# Nanobody mutants against a CAP domain-containing protein from Phytoactinopolyspora halotolerans

Target: MEDRVVELTNDERRAHGCEDLHVDDRLHQAAQSHSDDMAERNYMSHTSPEGEGPGDRAEAAGYPRWSGENIAMGYTTAEAVVEGWMKSEGHRANILNCESAAIGVGVAEGDDGIYWTQLFGYE

Starting nanobody (numbered sequentially): QVQLQESGGGLVQAGGSLRLSCAASERSFKFAAMGWFRQGPGKEREFAAAISWSGSSTYYADSVKGRFTISRDNDKNTVYLQMNSLKPDDTAVYYCAALMGLDGYISPREEDYDYWGQGTQVTVSS

Backbone model:
């Protein structure tokens, strides 16, 4: 699922004239931790219950400059979630930010469905 | 679709009230935004109301604003449309729709909604 999200994200970027993103292990670690946490504690937010945001997670994983984050819950396929983000102006803007160079994706199955995190970086 | 089930439709006289319910049967709708759309005889389907998963944001079509109230009870996974001061022009099939959780996004556009109920008929007699 994660690799397919990256592939579909890059398909959208190429269609809009941006370069492909490369997978960064640190962004993946940060994104996976967030999806796991949302699934384990049953919340959906960029900010954890303790107040930690995408920047805090990226820094904890050793990544210096995140550029955006998309989250979702309830989609069951990579195709559906990427289509969903592209329908929303704010989420689409993160995908189509041509200054972003790297991506990490985290997918976690919770009791109530699948949680998705897509984290972008400048480097 | 068995995921969303509307109820509460029926026949009502003009000036009356009716409350529609939409039950979501799957837990995957937990963070979904919900909307009500309607299709009158010979008309295109149109937006009526939408509500965020938390209930903190609502949006109404101008044609129903002040008369309809959307609400939700997340403990019951149910969304309601309270319809007051009903007019014959409110006669339509009313559809419940879900926009899967994208963190606060709600929309009046029917193409943004991922799942749809079967619809419930509301008929307002003069």
């Amino acid at each position: 699922m994660e690799d397919r999200v990256v592939e579909l994200t890059n398909d959208e970027r190429r269609a809009h004239g941006c370069e492909d993103l490369h997978v960064d292990d640190r962004l993946h670690q940060a994104a996976q931790s967030h999806s796991d946490d949302m699934a384990e504690r049953n919340y959906m937010s960029h900010t954890s219950p303790e107040g930690e945001g995408p920047g805090d997670r990226a820094e904890a994983a050793g990544y210096p400059r995140w550029s955006g984050e998309n989250i979702a819950m309830g989609y069951t396929t990579a195709e559906a979630v990427v289509e969903g983000w592209m329908k929303s102006e704010g989420h689409r803007a993160n995908i189509l930010n041509c200054e972003s160079a790297a991506i990490g994706v985290g997918v976690a199955e919770g009791d109530d469905g699948i949680y998705w995190t897509q984290l972008f970086g400048y480097e | 679709q068995v995921q969303l089930q509307e109820s509460g439709g029926g026949l009502v006289q003009a000036g009356g009230s009716l409350r529609l319910s939409c039950a979501a049967s799957e837990r995957s709708f937990k963070f979904a935004a919900m909307g009500w759309f309607r299709q009158g005889p010979g008309k295109e389907r149109e937006f009526a109301a939408a509500i965020s998963w938390s209930g903190s944001s609502t949006y109404y079509a101008d044609s129903v604003k002040g008369r309809f109230t959307i609400s939700r009870d997340n403990d019951k996974n149910t969304v309601y449309l309270q319809m007051n001061s009903l007019k014959p022009d409110d006669t339509a099939v009313y559809y419940c729709a879900a926009l899967m959780g994208l963190d606060g996004y709600i929309s009046p556009r029917e193409e943004d909604y991922d799942y749809w109920g079967q619809g419930t008929q509301v008929t307002v007699s003069s």

All structures and binding effects here were computed, and none were measured.

## CDR3 near target Tyr75 and His91

Making L102Q raised predicted binding. In CDR3, Leu102 had rested against target Tyr75 and Gly84, with its backbone hydrogen-bonded to His91. Glutamine hydrogen-bonded to Tyr75, His91 and the Gly84 backbone, and packed against Trp85 and His91. Its amide probably satisfied polar groups that leucine could not. This mutant became the parent, the design on which further mutations were made.

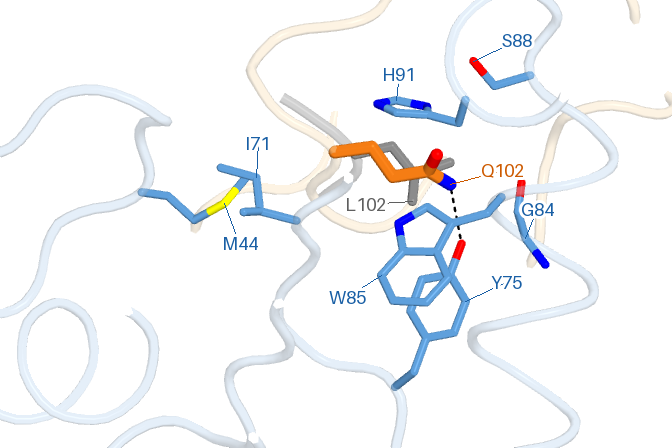
L102Q near target Tyr75, Gly84, Trp85 and His91, with the old side chain gray, the new one orange and target residues blue. Each close-up shows one of several predicted models, with close polar atoms joined by dashes; the text follows the consensus of the predictions, so the two can differ.

G101K/Y105P/D114E was compared with the parent, and its predicted binding was judged far worse. No reliable complex emerged. In the parent, Gly101 paired backbones with target Met73, Tyr105 lay against Ser88, and Asp114 engaged Tyr75 and Lys87. Any of these CDR3 mutations could have been responsible.

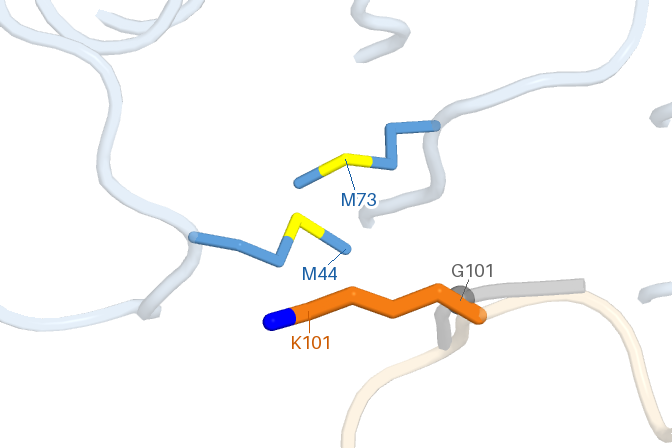
G101K near target Met44 and Met73.

## CDR1 and target Asp112

R27M/R109Q/D112N, set against the parent, was predicted to bind much more weakly, and its placement was uncertain. Methionine could not keep the salt bridge from CDR1 Arg27 to target Asp112, whereas the binder's Arg109 and Asp112 had only grazed target Lys87. The lost bridge was a plausible cause, but was not tested alone.

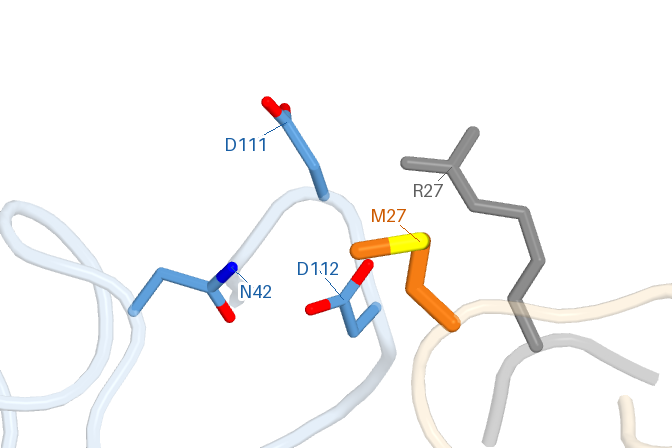
R27M near target Asn42, Asp111 and Asp112.

Once S28R was made, the modelled interaction was strengthened. Arginine kept the serine's backbone hydrogen bond with target Asp112 and also reached Gly74, packing against it and bonding to its backbone. Neighboring Arg27 gained a hydrogen bond to the target's Asp111 backbone. The longer side chain apparently anchored CDR1 more firmly, and S28R was carried forward.

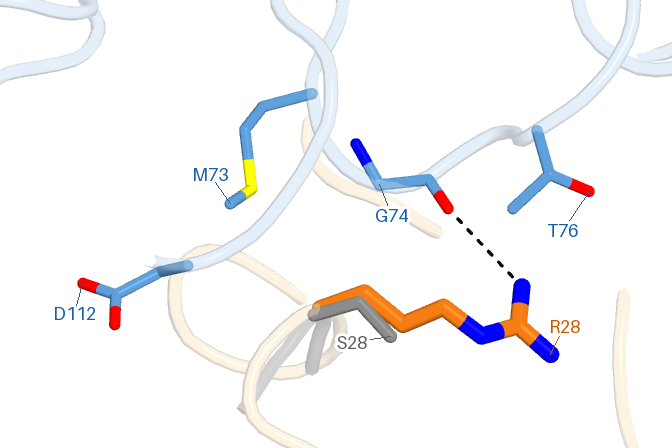
S28R near target Gly74 and Asp112.

## CDR3 near target His91 and Lys87

As a result of Q102G, predicted affinity fell sharply. The glutamine's contacts with target Tyr75, Gly84, Trp85 and His91 vanished, and glycine merely brushed Met44. Binder Gly101 also lost its backbone bond with target Met73, suggesting that the side chain had helped position the loop.

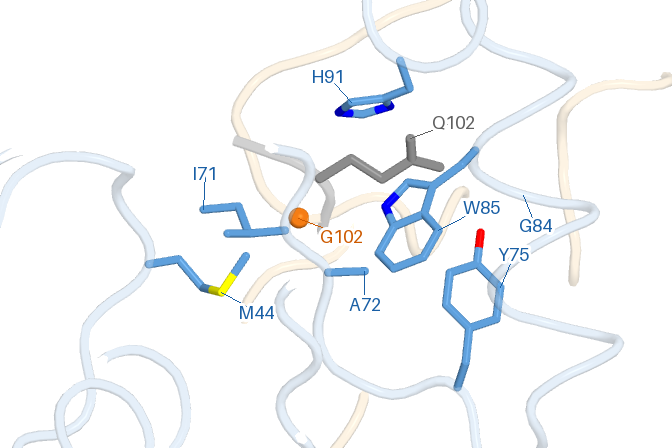
Q102G near target Met44, Tyr75, Trp85 and His91.

Q102T, built from the same parent, was the weaker predicted binder. Threonine packed against target Ala72 and His91 but made none of the glutamine's hydrogen bonds. Polarity evidently needed enough reach to be useful here, and Gln102 stayed.

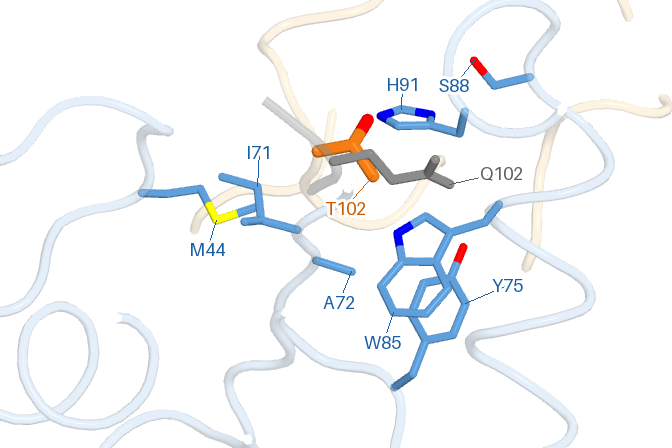
Q102T near target Ala72, Tyr75 and His91.

Making E111Y left predicted binding about where it was. Glutamate and tyrosine both only skimmed target Lys87, which probably explained the indifference. Binder Gln102 lost its backbone bond to target His91 without evident cost. The parent was retained.

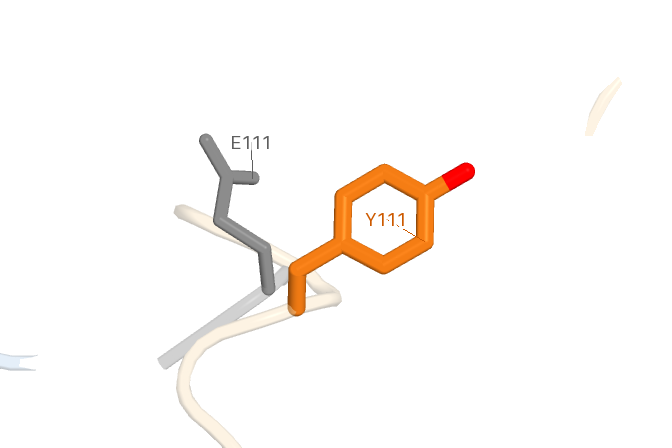
E111Y, with no target residue close enough to be drawn.

## CDR1 and CDR3 along target Tyr43, Met44 and Tyr75

F31R was judged far worse than the parent in predicted binding, and could not be placed reliably. The CDR1 phenylalanine had nestled among target Tyr43, Met44, Met73 and Tyr115. A flexible, charged side chain was probably a poor substitute on this aromatic, methionine-rich surface.

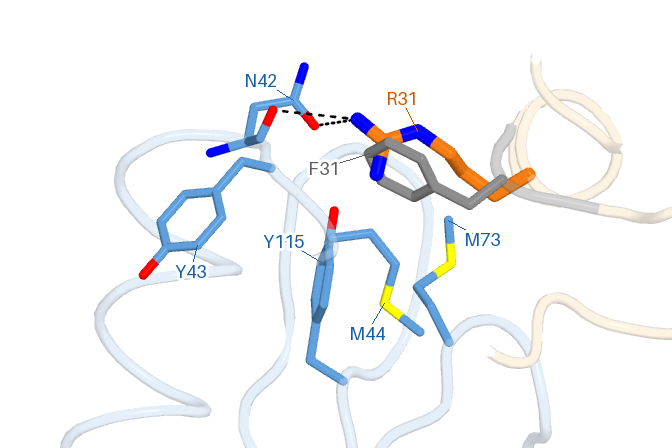
F31R near target Tyr43, Met44, Met73 and Tyr115.

D114N was expected to bind much more weakly than the parent. Asp114 had formed a salt bridge with target Lys87 while packing against and hydrogen-bonding to Tyr75. Asparagine, similar in size but neutral, kept only a faint touch on Tyr75, and binder Arg28 lost its hydrogen bond to target Gly74. New contacts from binder Met100, Gln102 and Tyr105 did not compensate, so the negative charge appeared important.

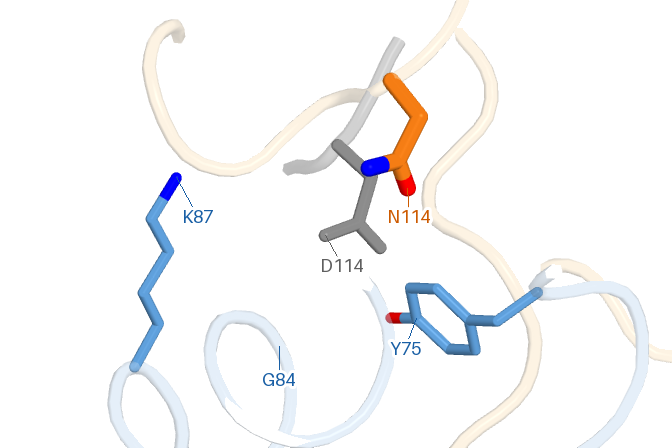
D114N near target Tyr75 and Lys87.

With R28S/Q102L/D103E in place, the modelled interaction was severely undermined, leaving no dependable pose. This mutant reversed both earlier gains and lengthened Asp103, which had packed against target Ile71. The reversions probably contributed, and the effect of glutamate could not be separated from them.

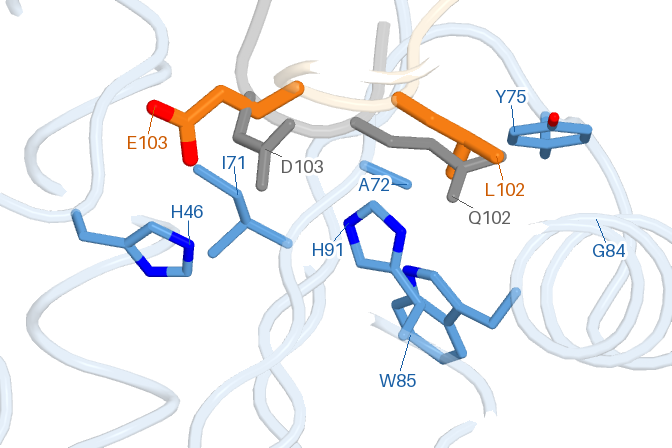
Q102L and D103E near target His46, Ile71, Tyr75 and His91.

As a result of G101F/E111Y/D112E, predicted affinity increased greatly. Phe101 packed against target Gly84, Trp85, Ser88 and His91, much of the patch Gln102 had occupied. The backbone bond with target Met73 passed from position 101 to Met100, and Gln102 gave up its bond to Tyr75. Binder Glu112 settled against target Ser88, where the aspartate had only grazed Lys87, while Tyr111 remained marginal. In CDR1, Lys30 and Phe31 gained contact with target Asn42, although Phe31 left Met73 and Arg27 lost its bond to Asp111.

Burial of the new phenyl ring was an attractive explanation, and E111Y alone had been neutral, but no mutant separated G101F from D112E. All three mutations passed into the new parent.

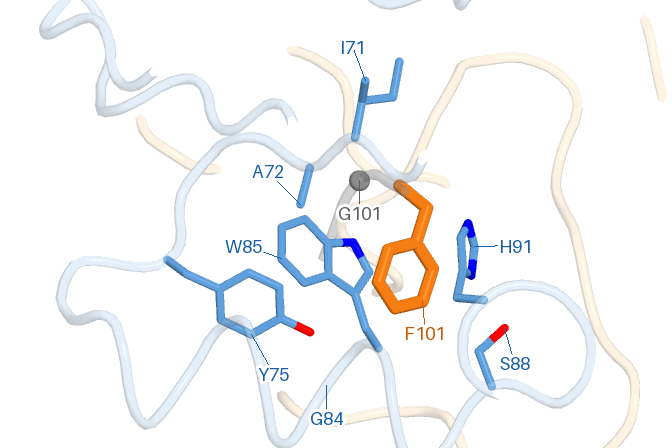
G101F near target Gly84, Trp85, Ser88 and His91.

F31I, built from this parent, was by far the weaker predicted binder and had no trustworthy pose. Phe31 had been lying against target Asn42, Tyr43, Met44 and Tyr115. Isoleucine was hydrophobic but smaller and branched, so this result, together with F31R, suggested a need for the broad, flat ring.

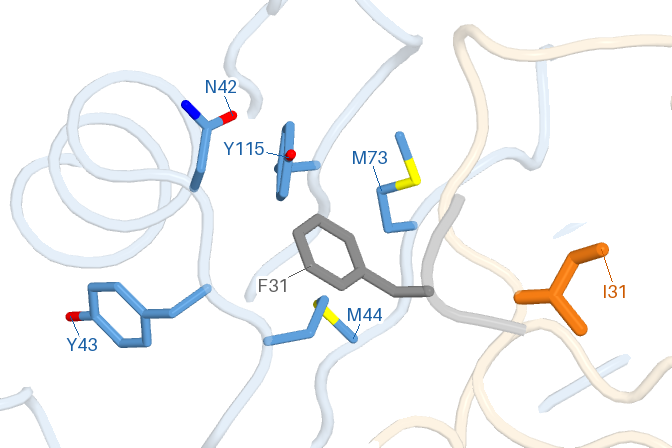
F31I, laid onto the parent's pose, near target Asn42, Tyr43, Met44 and Tyr115.

## The Lys87 edge and the Met44–His46 loop

Making Y111R left predicted binding essentially unchanged. Arginine traded the tyrosine's glancing contact with target Lys87 for a salt bridge to Glu89. Such peripheral ion pairs may add little because water competes for both charges. Tyr111 was kept.

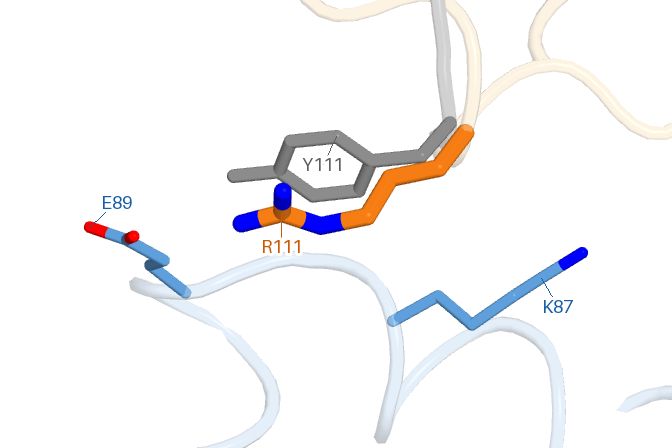
Y111R near target Lys87 and Glu89.

R28S/F31L/D103Y was judged far worse than the parent in predicted binding, with no convincing complex. It removed the arginine lying against target Gly74 and the ring at position 31. It also put a bulky residue at 103, whose backbone now paired with target Met44. Earlier single mutants made both CDR1 changes suspect, but the blame could not be apportioned.

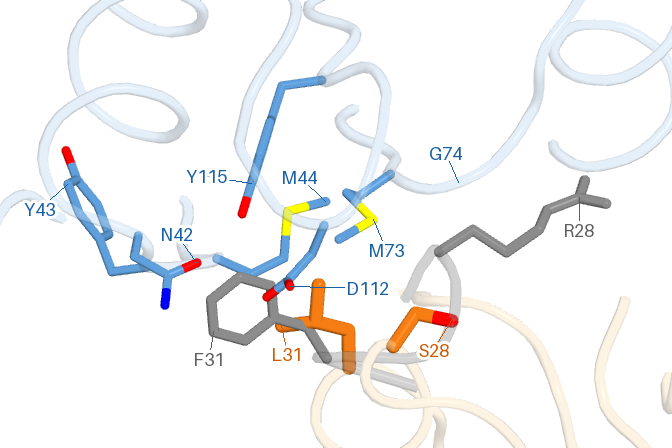
F31L and R28S near target Tyr43, Met44, Gly74, Asp112 and Tyr115.

Y111F and the parent were predicted to bind about equally. Without the hydroxyl, the ring packed against target Lys87 instead of skimming it, to no clear benefit. Position 111 had tolerated acidic, basic and aromatic residues alike, and the parent stood.

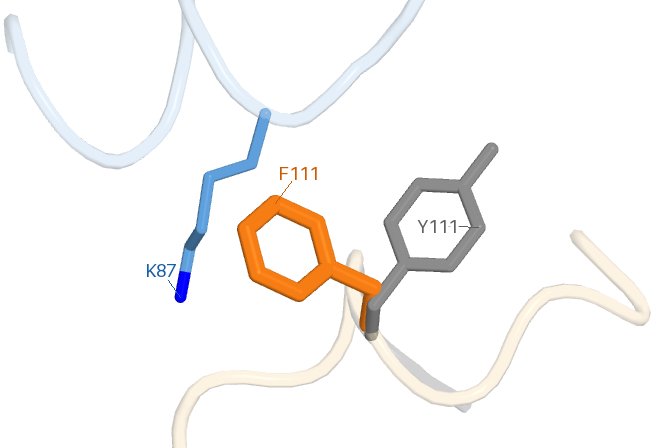
Y111F beside target Lys87.

Once Q102E was made, the modelled interaction was preserved at about the parent's level. In this parent, Gln102 packed against target His46 and Ile71 and hydrogen-bonded to His91. Glutamate did the same, and binder Arg27 regained its bond to the target's Asp111 backbone. Length and hydrogen bonding seemed to matter more than charge. The mutation was not adopted.

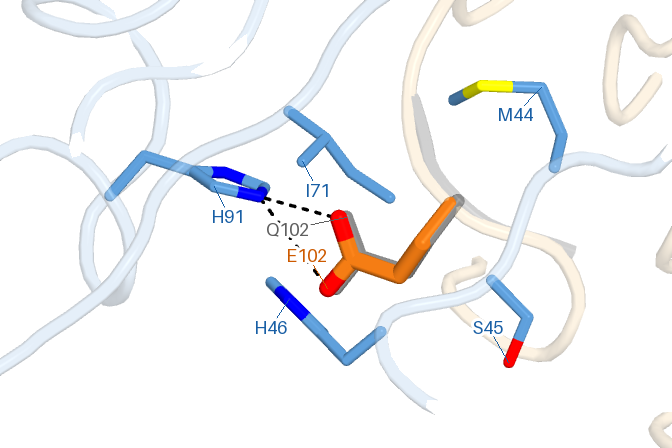
Q102E near target His46, Ile71 and His91.

As a result of D103G, predicted affinity dropped steeply. The backbone bond from Asp103 to target Met44 disappeared, and glycine made no lasting contact. Binder Met100 lost its bond with target Met73, and Phe101 left Gly84. Phe31 shifted from target Asn42 to Met73, while Gln102 gained packing on His91. Since the aspartate had bonded through its backbone, glycine's flexibility may have unsettled the loop.

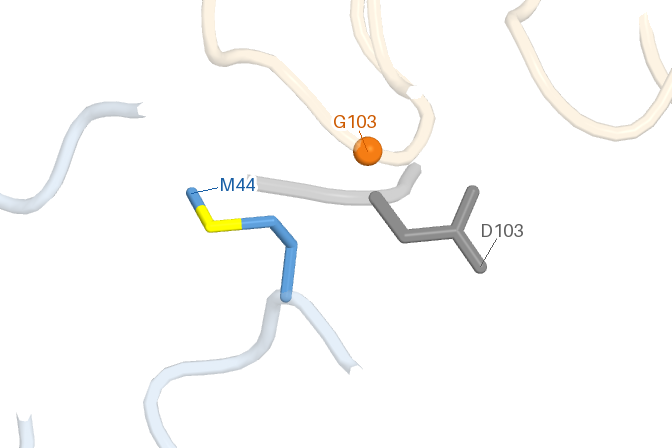
D103G near target Met44.

## The complex and the target's preferences

The best design carried S28R/G101F/L102Q/E111Y/D112E. It was predicted to bind far better than the starting nanobody, with a confidently modelled interface.

Final sequence: QVQLQESGGGLVQAGGSLRLSCAASERRFKFAAMGWFRQGPGKEREFAAAISWSGSSTYYADSVKGRFTISRDNDKNTVYLQMNSLKPDDTAVYYCAALMFQDGYISPREYEYDYWGQGTQVTVSS

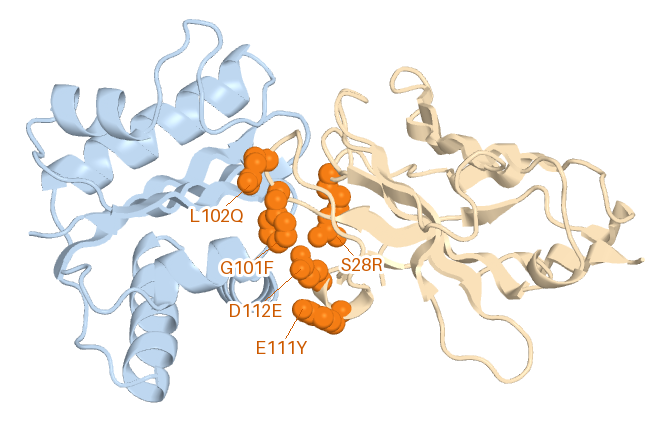
The whole final complex, with the target pale blue, the binder pale orange and side chains that differ from the start shown as orange spheres.

In CDR1, the predictions favored phenylalanine at 31 against target Tyr43, Met44 and Tyr115, and arginine at 28 reaching Gly74. Binder Arg27 and Lys30 formed salt bridges with target Asp112, though neither was tested alone.

In CDR3, they favored a long, polar residue at 102, glutamine or glutamate, bonding to target His91. They also favored aspartate at 103, backbone-paired with target Met44, and aspartate at 114, engaging target Tyr75 and Lys87. Phe101 against target Trp85 and His91 and Glu112 against target Ser88 were supported only in combination. Position 111 was permissive.

The changes to avoid, by these predictions, were replacing the ring at 31 with a charged or branched side chain, shortening 102, placing glycine at 103 and neutralizing 114.